# Editing a minibinder against a DUF47 family protein

The starting design is a 92-residue minibinder that lays its first two helices and an N-terminal loop against a mostly helical surface of its target, a DUF47 family protein from Duganella.

Target sequence: MLHANDIGHRFYFVERAVRLAAQAASAEPNLPRELRDCVEKLDAHADQAREVLQSADEARIRKLVRDMELLAGRAKRICEYIDSLSGQMKGAVSQMHSQIQELKRDLRI

Starting binder sequence: SDEDDDLDDVTEIELLYYAFLFDVQMFNKFLKSDPARAKKLLGLIKNDFKGLRKLFRAIINGNKSAAEKRQARRIFRRVKRLYRRALRLAAQ

Co-folded model of the target and the binder:
């Protein structure tokens, strides 16, 4: 119960960080297609998170978090190599990546 | 829910593939103008390739559908071509 509540709170912060990144992406002039793809997929994964957590299926949870880590890592890499992105966009992606890394640690993945 | 709700291995290979494609694109962009960045990107490309190869083998050797295996083969064929080209360009 306590462990499950901690994971639920971590997912809430991840969902919030993803939504903030999606908002930053919507405001970005000339958003790279690759970054838009990452953010859209992350948003879709965040939408599934509650159902996946409720399933208590460890394999599904690990896959969800692994996929989100890959997407966030890709987004962070795009921000490193595309110099024209705003500081707001880069900051939102950095925070989202950090939250997903914390979730991964909490799940011992 | 639909196929979009299923988080299967074929979806993971697409995610790794798109990360690989971006690294290759940036490698090609910086190869002449910023060789230090290109060298870093080559390291990332090699790591991407290893992950893609491992996942590809897992899909092909597993009990995935014929359609999923066919998609994985299409992706990995492209990955091999681009990887070999990146290595060739880096050796110039």

Every structure and binding effect described here is predicted by computer, not measured.

On the binder's first helix, L15 and L16 rest against target L71 and L70 respectively, while F22 sits among target R77, I78, Y81 and I82. Binder M26, F30, R37 and L41 gather around target Y81. Salt bridges join binder E12 to target R66, binder D23 and D48 to target R77, and binder R37 to target D83.

Each step makes one edit to the parent, meaning the best binder so far, and is judged against it.

## 1. What does D9N do in the N-terminal loop?

Predicted binding is weaker, and the edit is dropped. Binder D9 has no steady partner on the target, yet swapping its charge for a neutral amide leaves the binder without a reliable placement. The contacts do not explain why.

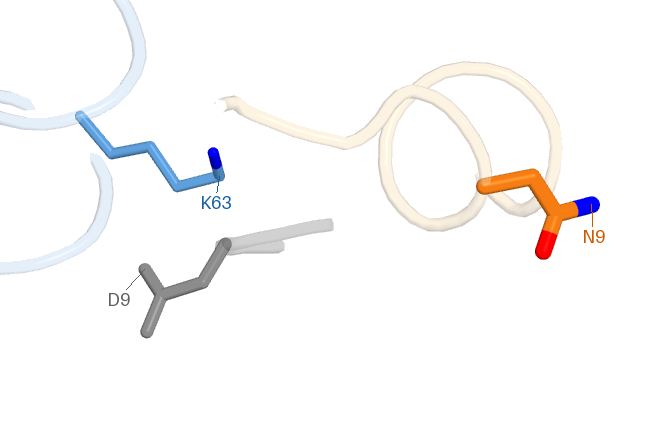
D9N, laid onto the parent's pose, is shown near target K63, with the old side chain gray, the new one orange and the target blue. Here and below, any dashes link polar atoms that lie close in one sampled model; some don't hold up in repeat predictions, and the text doesn't count them.

## 2. How does L7Y fare in the same loop?

It scores about level with the parent, so leucine stays. Binder L7 lies against target H45 and L64 and makes a backbone hydrogen bond to target K63. The larger tyrosine only grazes target L64 and D67, and binder R37 loses its packing against target Y81. These particular contacts seem to count for little here.

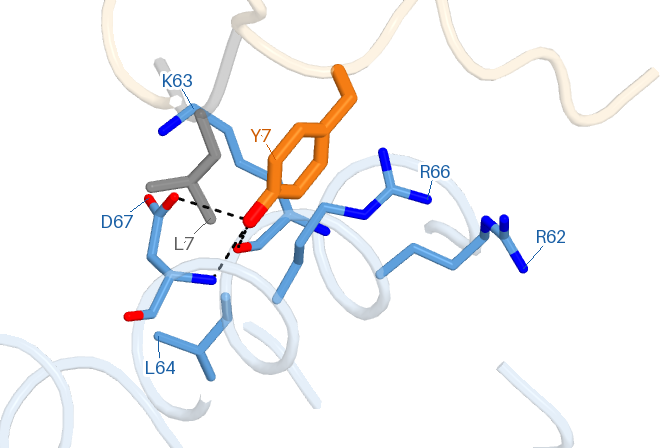
L7Y is shown with target K63, L64 and D67, the parent laid onto the new pose.

## 3. What follows from M26I on the first helix?

The modelled interface deteriorates, and methionine is kept. Binder M26 leans on target Y81, whereas the isoleucine variant cannot be placed with confidence. Isoleucine is also hydrophobic, but it is shorter and branches near the backbone, so it may not reach the ring in the same way.

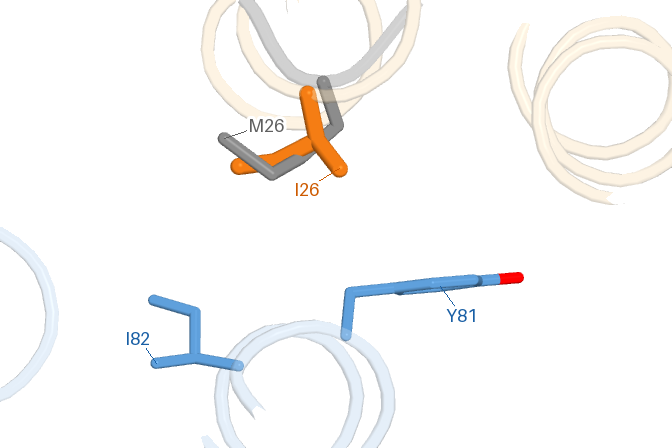
M26I is shown beside target Y81 and I82.

## 4. Does K40R on the second helix help or hurt?

It is expected to hurt and is set aside. Binder K40 only brushes target Y81. Arginine keeps the positive charge, yet the binding pose becomes uncertain, a result that so faint a contact does little to explain.

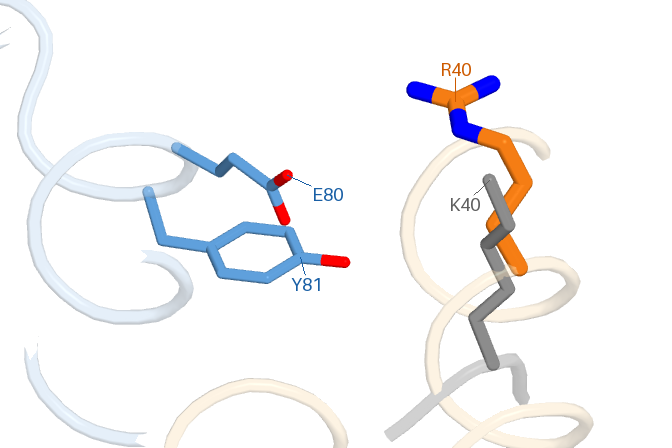
K40R appears with target E80 and Y81.

## 5. What happens with E12Q on the first helix?

The variant scores below the parent, which stays in place. Binder E12 forms a salt bridge with target R66, and with glutamine no dependable pose emerges. The two side chains are close in size, so the missing charge is the likely cause.

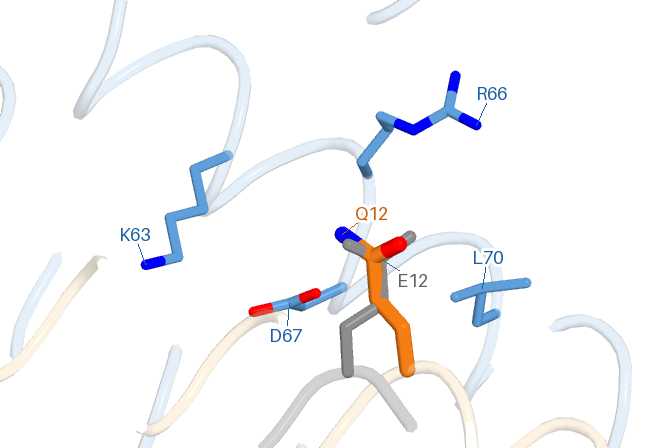
E12Q is shown among target K63, R66, D67 and L70.

## 6. What does L44H do on the second helix?

Predicted binding is much stronger, and this variant becomes the parent. Binder L44 touches target R77, while histidine meets both R77 and target Y81. Its flat, polar ring plausibly suits a site between an arginine and a tyrosine. The gain comes despite the loss of the salt bridge from binder D48 to target R77.

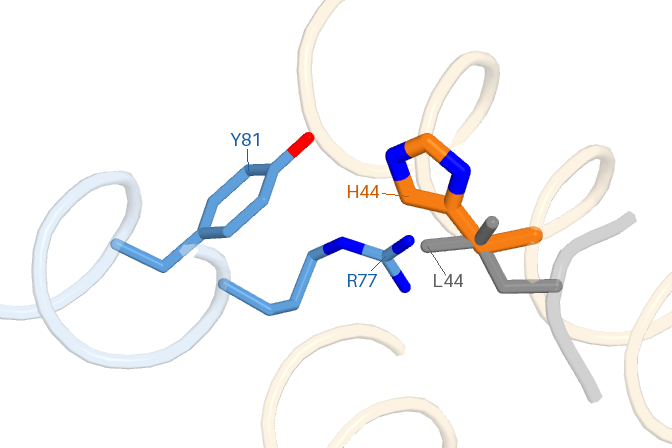
L44H is shown with target R77 and Y81.

## 7. How does V10L fare in the N-terminal loop?

It scores far below the parent, so valine remains. In this parent, binder V10 rests against target K41, but leucine finds no lasting contact. The longer side chain may not fit the loop arrangement that brings this position to the target.

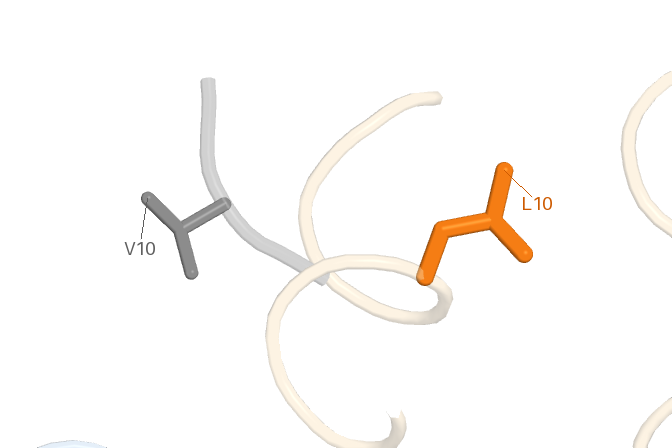
V10L is shown with the parent laid onto the new pose and no target residue near enough to draw.

## 8. What follows from L41S on the second helix?

The modelled interface deteriorates sharply, and the edit is discarded. Binder L41 presses against target Y81, and with serine the binder has no trustworthy placement. A small polar side chain probably cannot supply the nonpolar surface that the ring lies on.

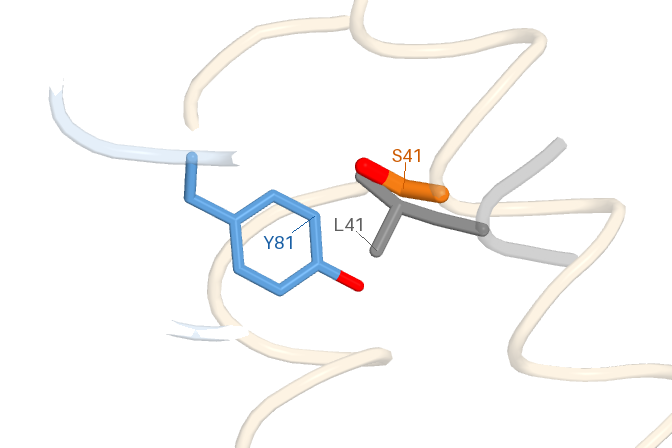
L41S appears beside target Y81.

## 9. Does L16R on the first helix help or hurt?

It is expected to help, and it joins L44H in the parent. Both side chains lie against target L70, a contact arginine can make with its hydrocarbon stem. Its charged tip may be more comfortable in the surrounding water, but no new contact accounts for the gain.

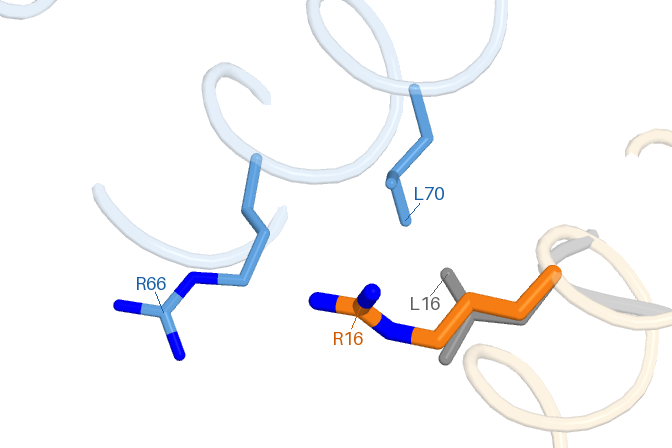
L16R is shown with target R66 and L70.

## 10. What happens with E12R on the first helix?

Predicted binding is much weaker, so glutamate stays. In this parent, binder E12 sits against target L70, which arginine hardly reaches. The binder shifts, and its L15 loses contact with target D67. Repulsion from nearby target R66 may contribute, and together with E12Q this suggests that the position prefers a negative charge.

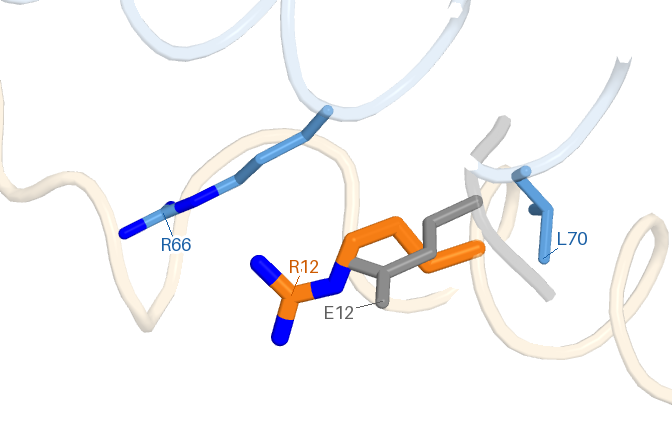
E12R is shown near target R66 and L70.

## 11. What does M26L do on the first helix?

The variant falls far below the parent and is dropped. Binder M26 now spans target Y81 and I82, while leucine leaves the pose in doubt. As with isoleucine, being hydrophobic appears insufficient: the site may need methionine's long, flexible, unbranched chain.

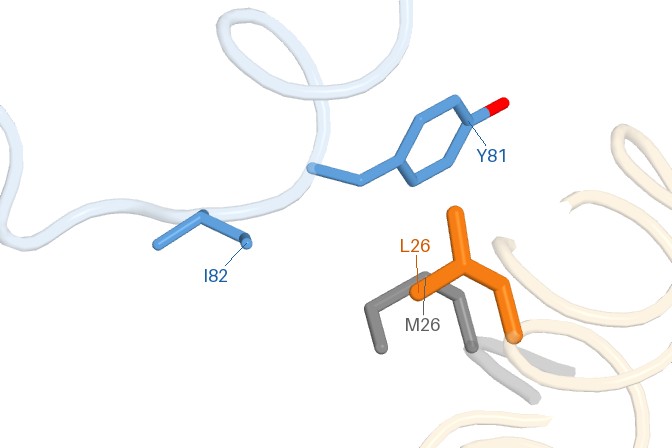
M26L appears with target Y81 and I82.

## 12. How does F22S fare on the first helix?

It is expected to hurt badly, and phenylalanine is retained. Binder F22 nestles among target R77, I78, Y81 and I82, and the serine variant has no convincing pose. Removing the ring probably empties a largely nonpolar patch of the interface.

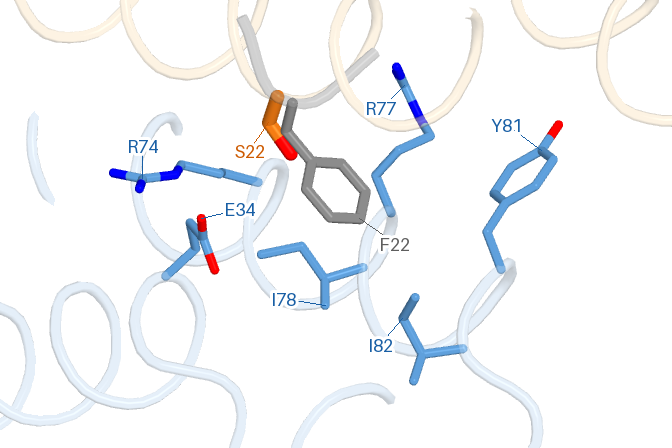
F22S is shown among target R77, I78, Y81 and I82.

## 13. What about F22Y at the same position?

The modelled interface deteriorates greatly, leaving the parent unchanged. Tyrosine keeps target I78 and Y81 and reaches target E34, but gives up target R77 and I82. Binder M26 also loses target I82, and binder F30 and R37 come away from target Y81.

A new hydrogen bond from binder D23 to target Y81 and a restored salt bridge from binder D48 to target R77 do not compensate. The added hydroxyl seems to unsettle the packing of the whole cluster.

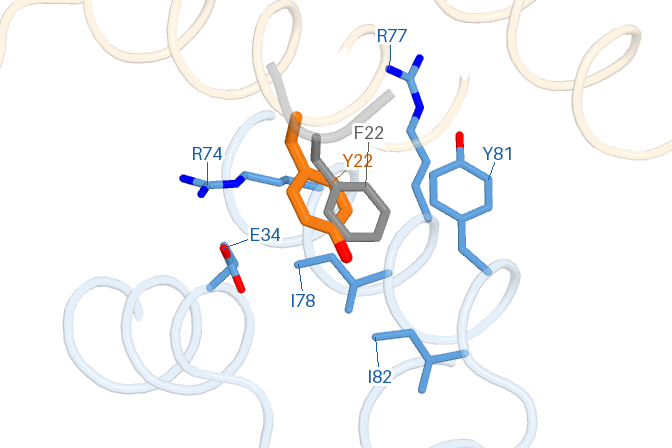
F22Y is shown with target E34, R77, I78, Y81 and I82.

## 14. What follows from E3D near the N-terminus?

Predicted binding is essentially unchanged, and the edit is not carried forward. Neither acid makes a steady target contact from this loop position, so shortening the side chain presumably alters little at the interface.

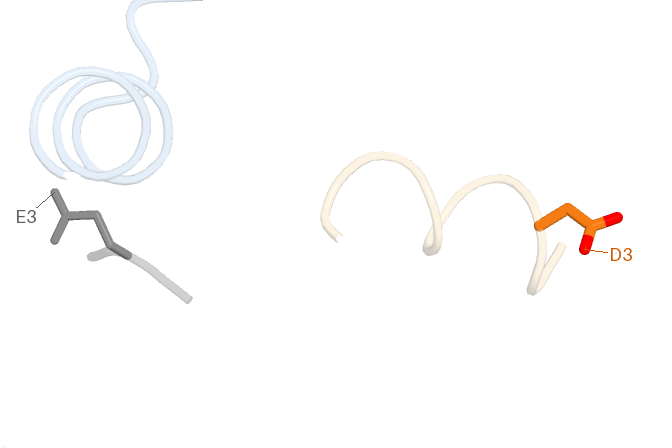
E3D is shown with the parent laid onto the new pose and no target residue within drawing range.

## 15. What happens with A19L on the first helix?

The modelled interface improves, and A19L enters the parent alongside L44H and L16R. Binder A19 touches target R74, while leucine extends to target R77 as well. It probably fills space along the hydrocarbon stems of these arginines, outweighing the lost contact between binder E12 and target L70.

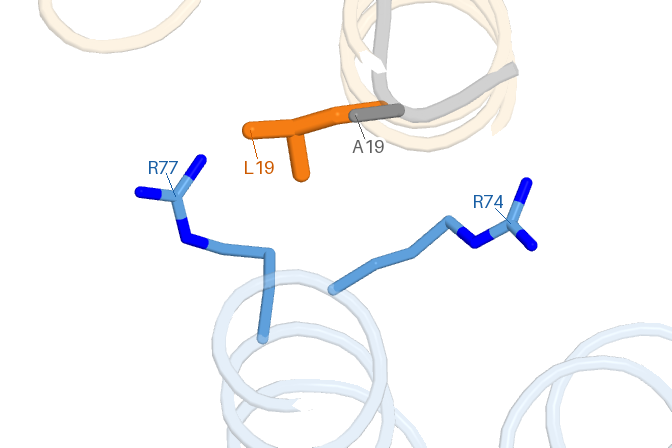
A19L appears beside target R74 and R77.

## 16. Does L41D on the second helix help or hurt?

It is expected to hurt severely, so leucine stays. Binder L41 supports target Y81, and with aspartate the complex cannot be modelled reliably. Both serine and aspartate are shorter and more polar than leucine, which points to a need for hydrophobic bulk here.

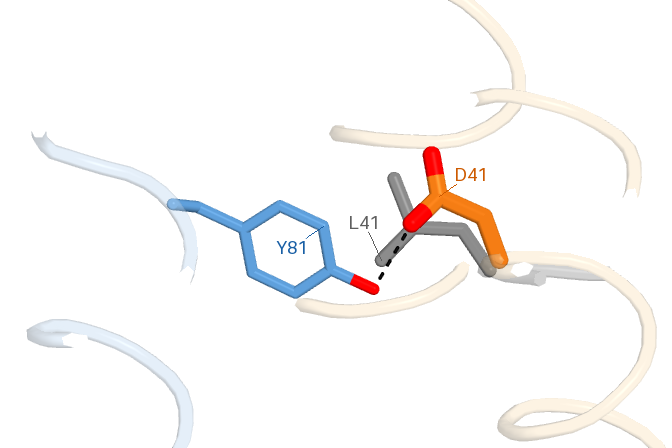
L41D is shown next to target Y81.

## 17. What does D23L do on the first helix?

Predicted binding is far weaker, and the edit is dropped. Binder D23 both lies against target R77 and forms a salt bridge with it, whereas the leucine variant finds no settled pose. Leucine cannot balance the arginine's charge, which is the likely reason.

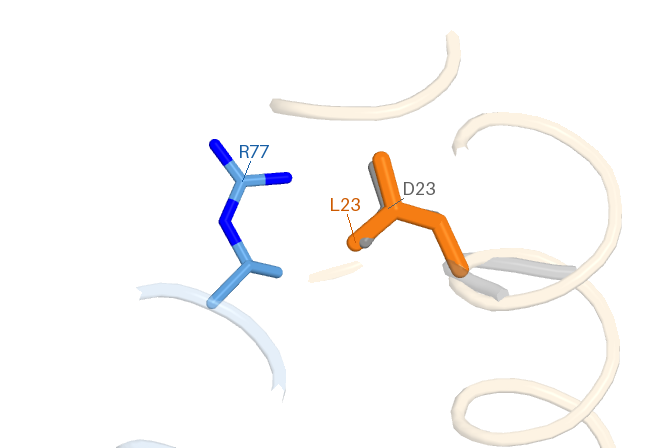
D23L, laid onto the parent's pose, is shown with target R77.

## The best design and what the predictions favor

The best design carries L16R, A19L and L44H. It scores far above the start, and its interface is predicted with confidence.

Final binder sequence: SDEDDDLDDVTEIELRYYLFLFDVQMFNKFLKSDPARAKKLLGHIKNDFKGLRKLFRAIINGNKSAAEKRQARRIFRRVKRLYRRALRLAAQ

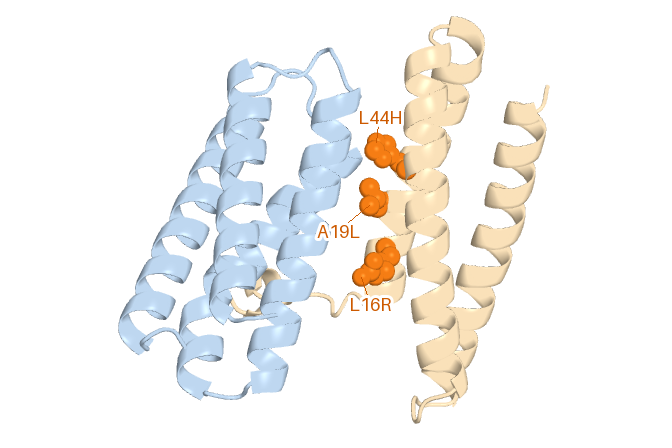
The final complex shows the target in pale blue and the binder in pale orange, with the side chains from L16R, A19L and L44H as orange spheres.

The predictions favor a binder that closely surrounds target R77 and Y81. On the binder, that means phenylalanine at 22, flexible methionine at 26 and hydrophobic leucine at 41. Histidine at 44 meets both target residues and, in the final model, hydrogen-bonds to Y81.

The target's arginines appear to reward both charge pairing and packing. Acids are favored at binder positions 12 and 23, facing target R66 and R77, and leucine at 19 covers target R74 and R77. Farther along the binder, arginine is preferred to leucine at 16, and valine to leucine at 10.

The predictions argue against removing those acids, placing short polar residues at binder positions 22 or 41, or assuming that a similar side chain will do. F22Y, M26I and M26L all weaken predicted binding, as do D9N and K40R at positions that hardly meet the target.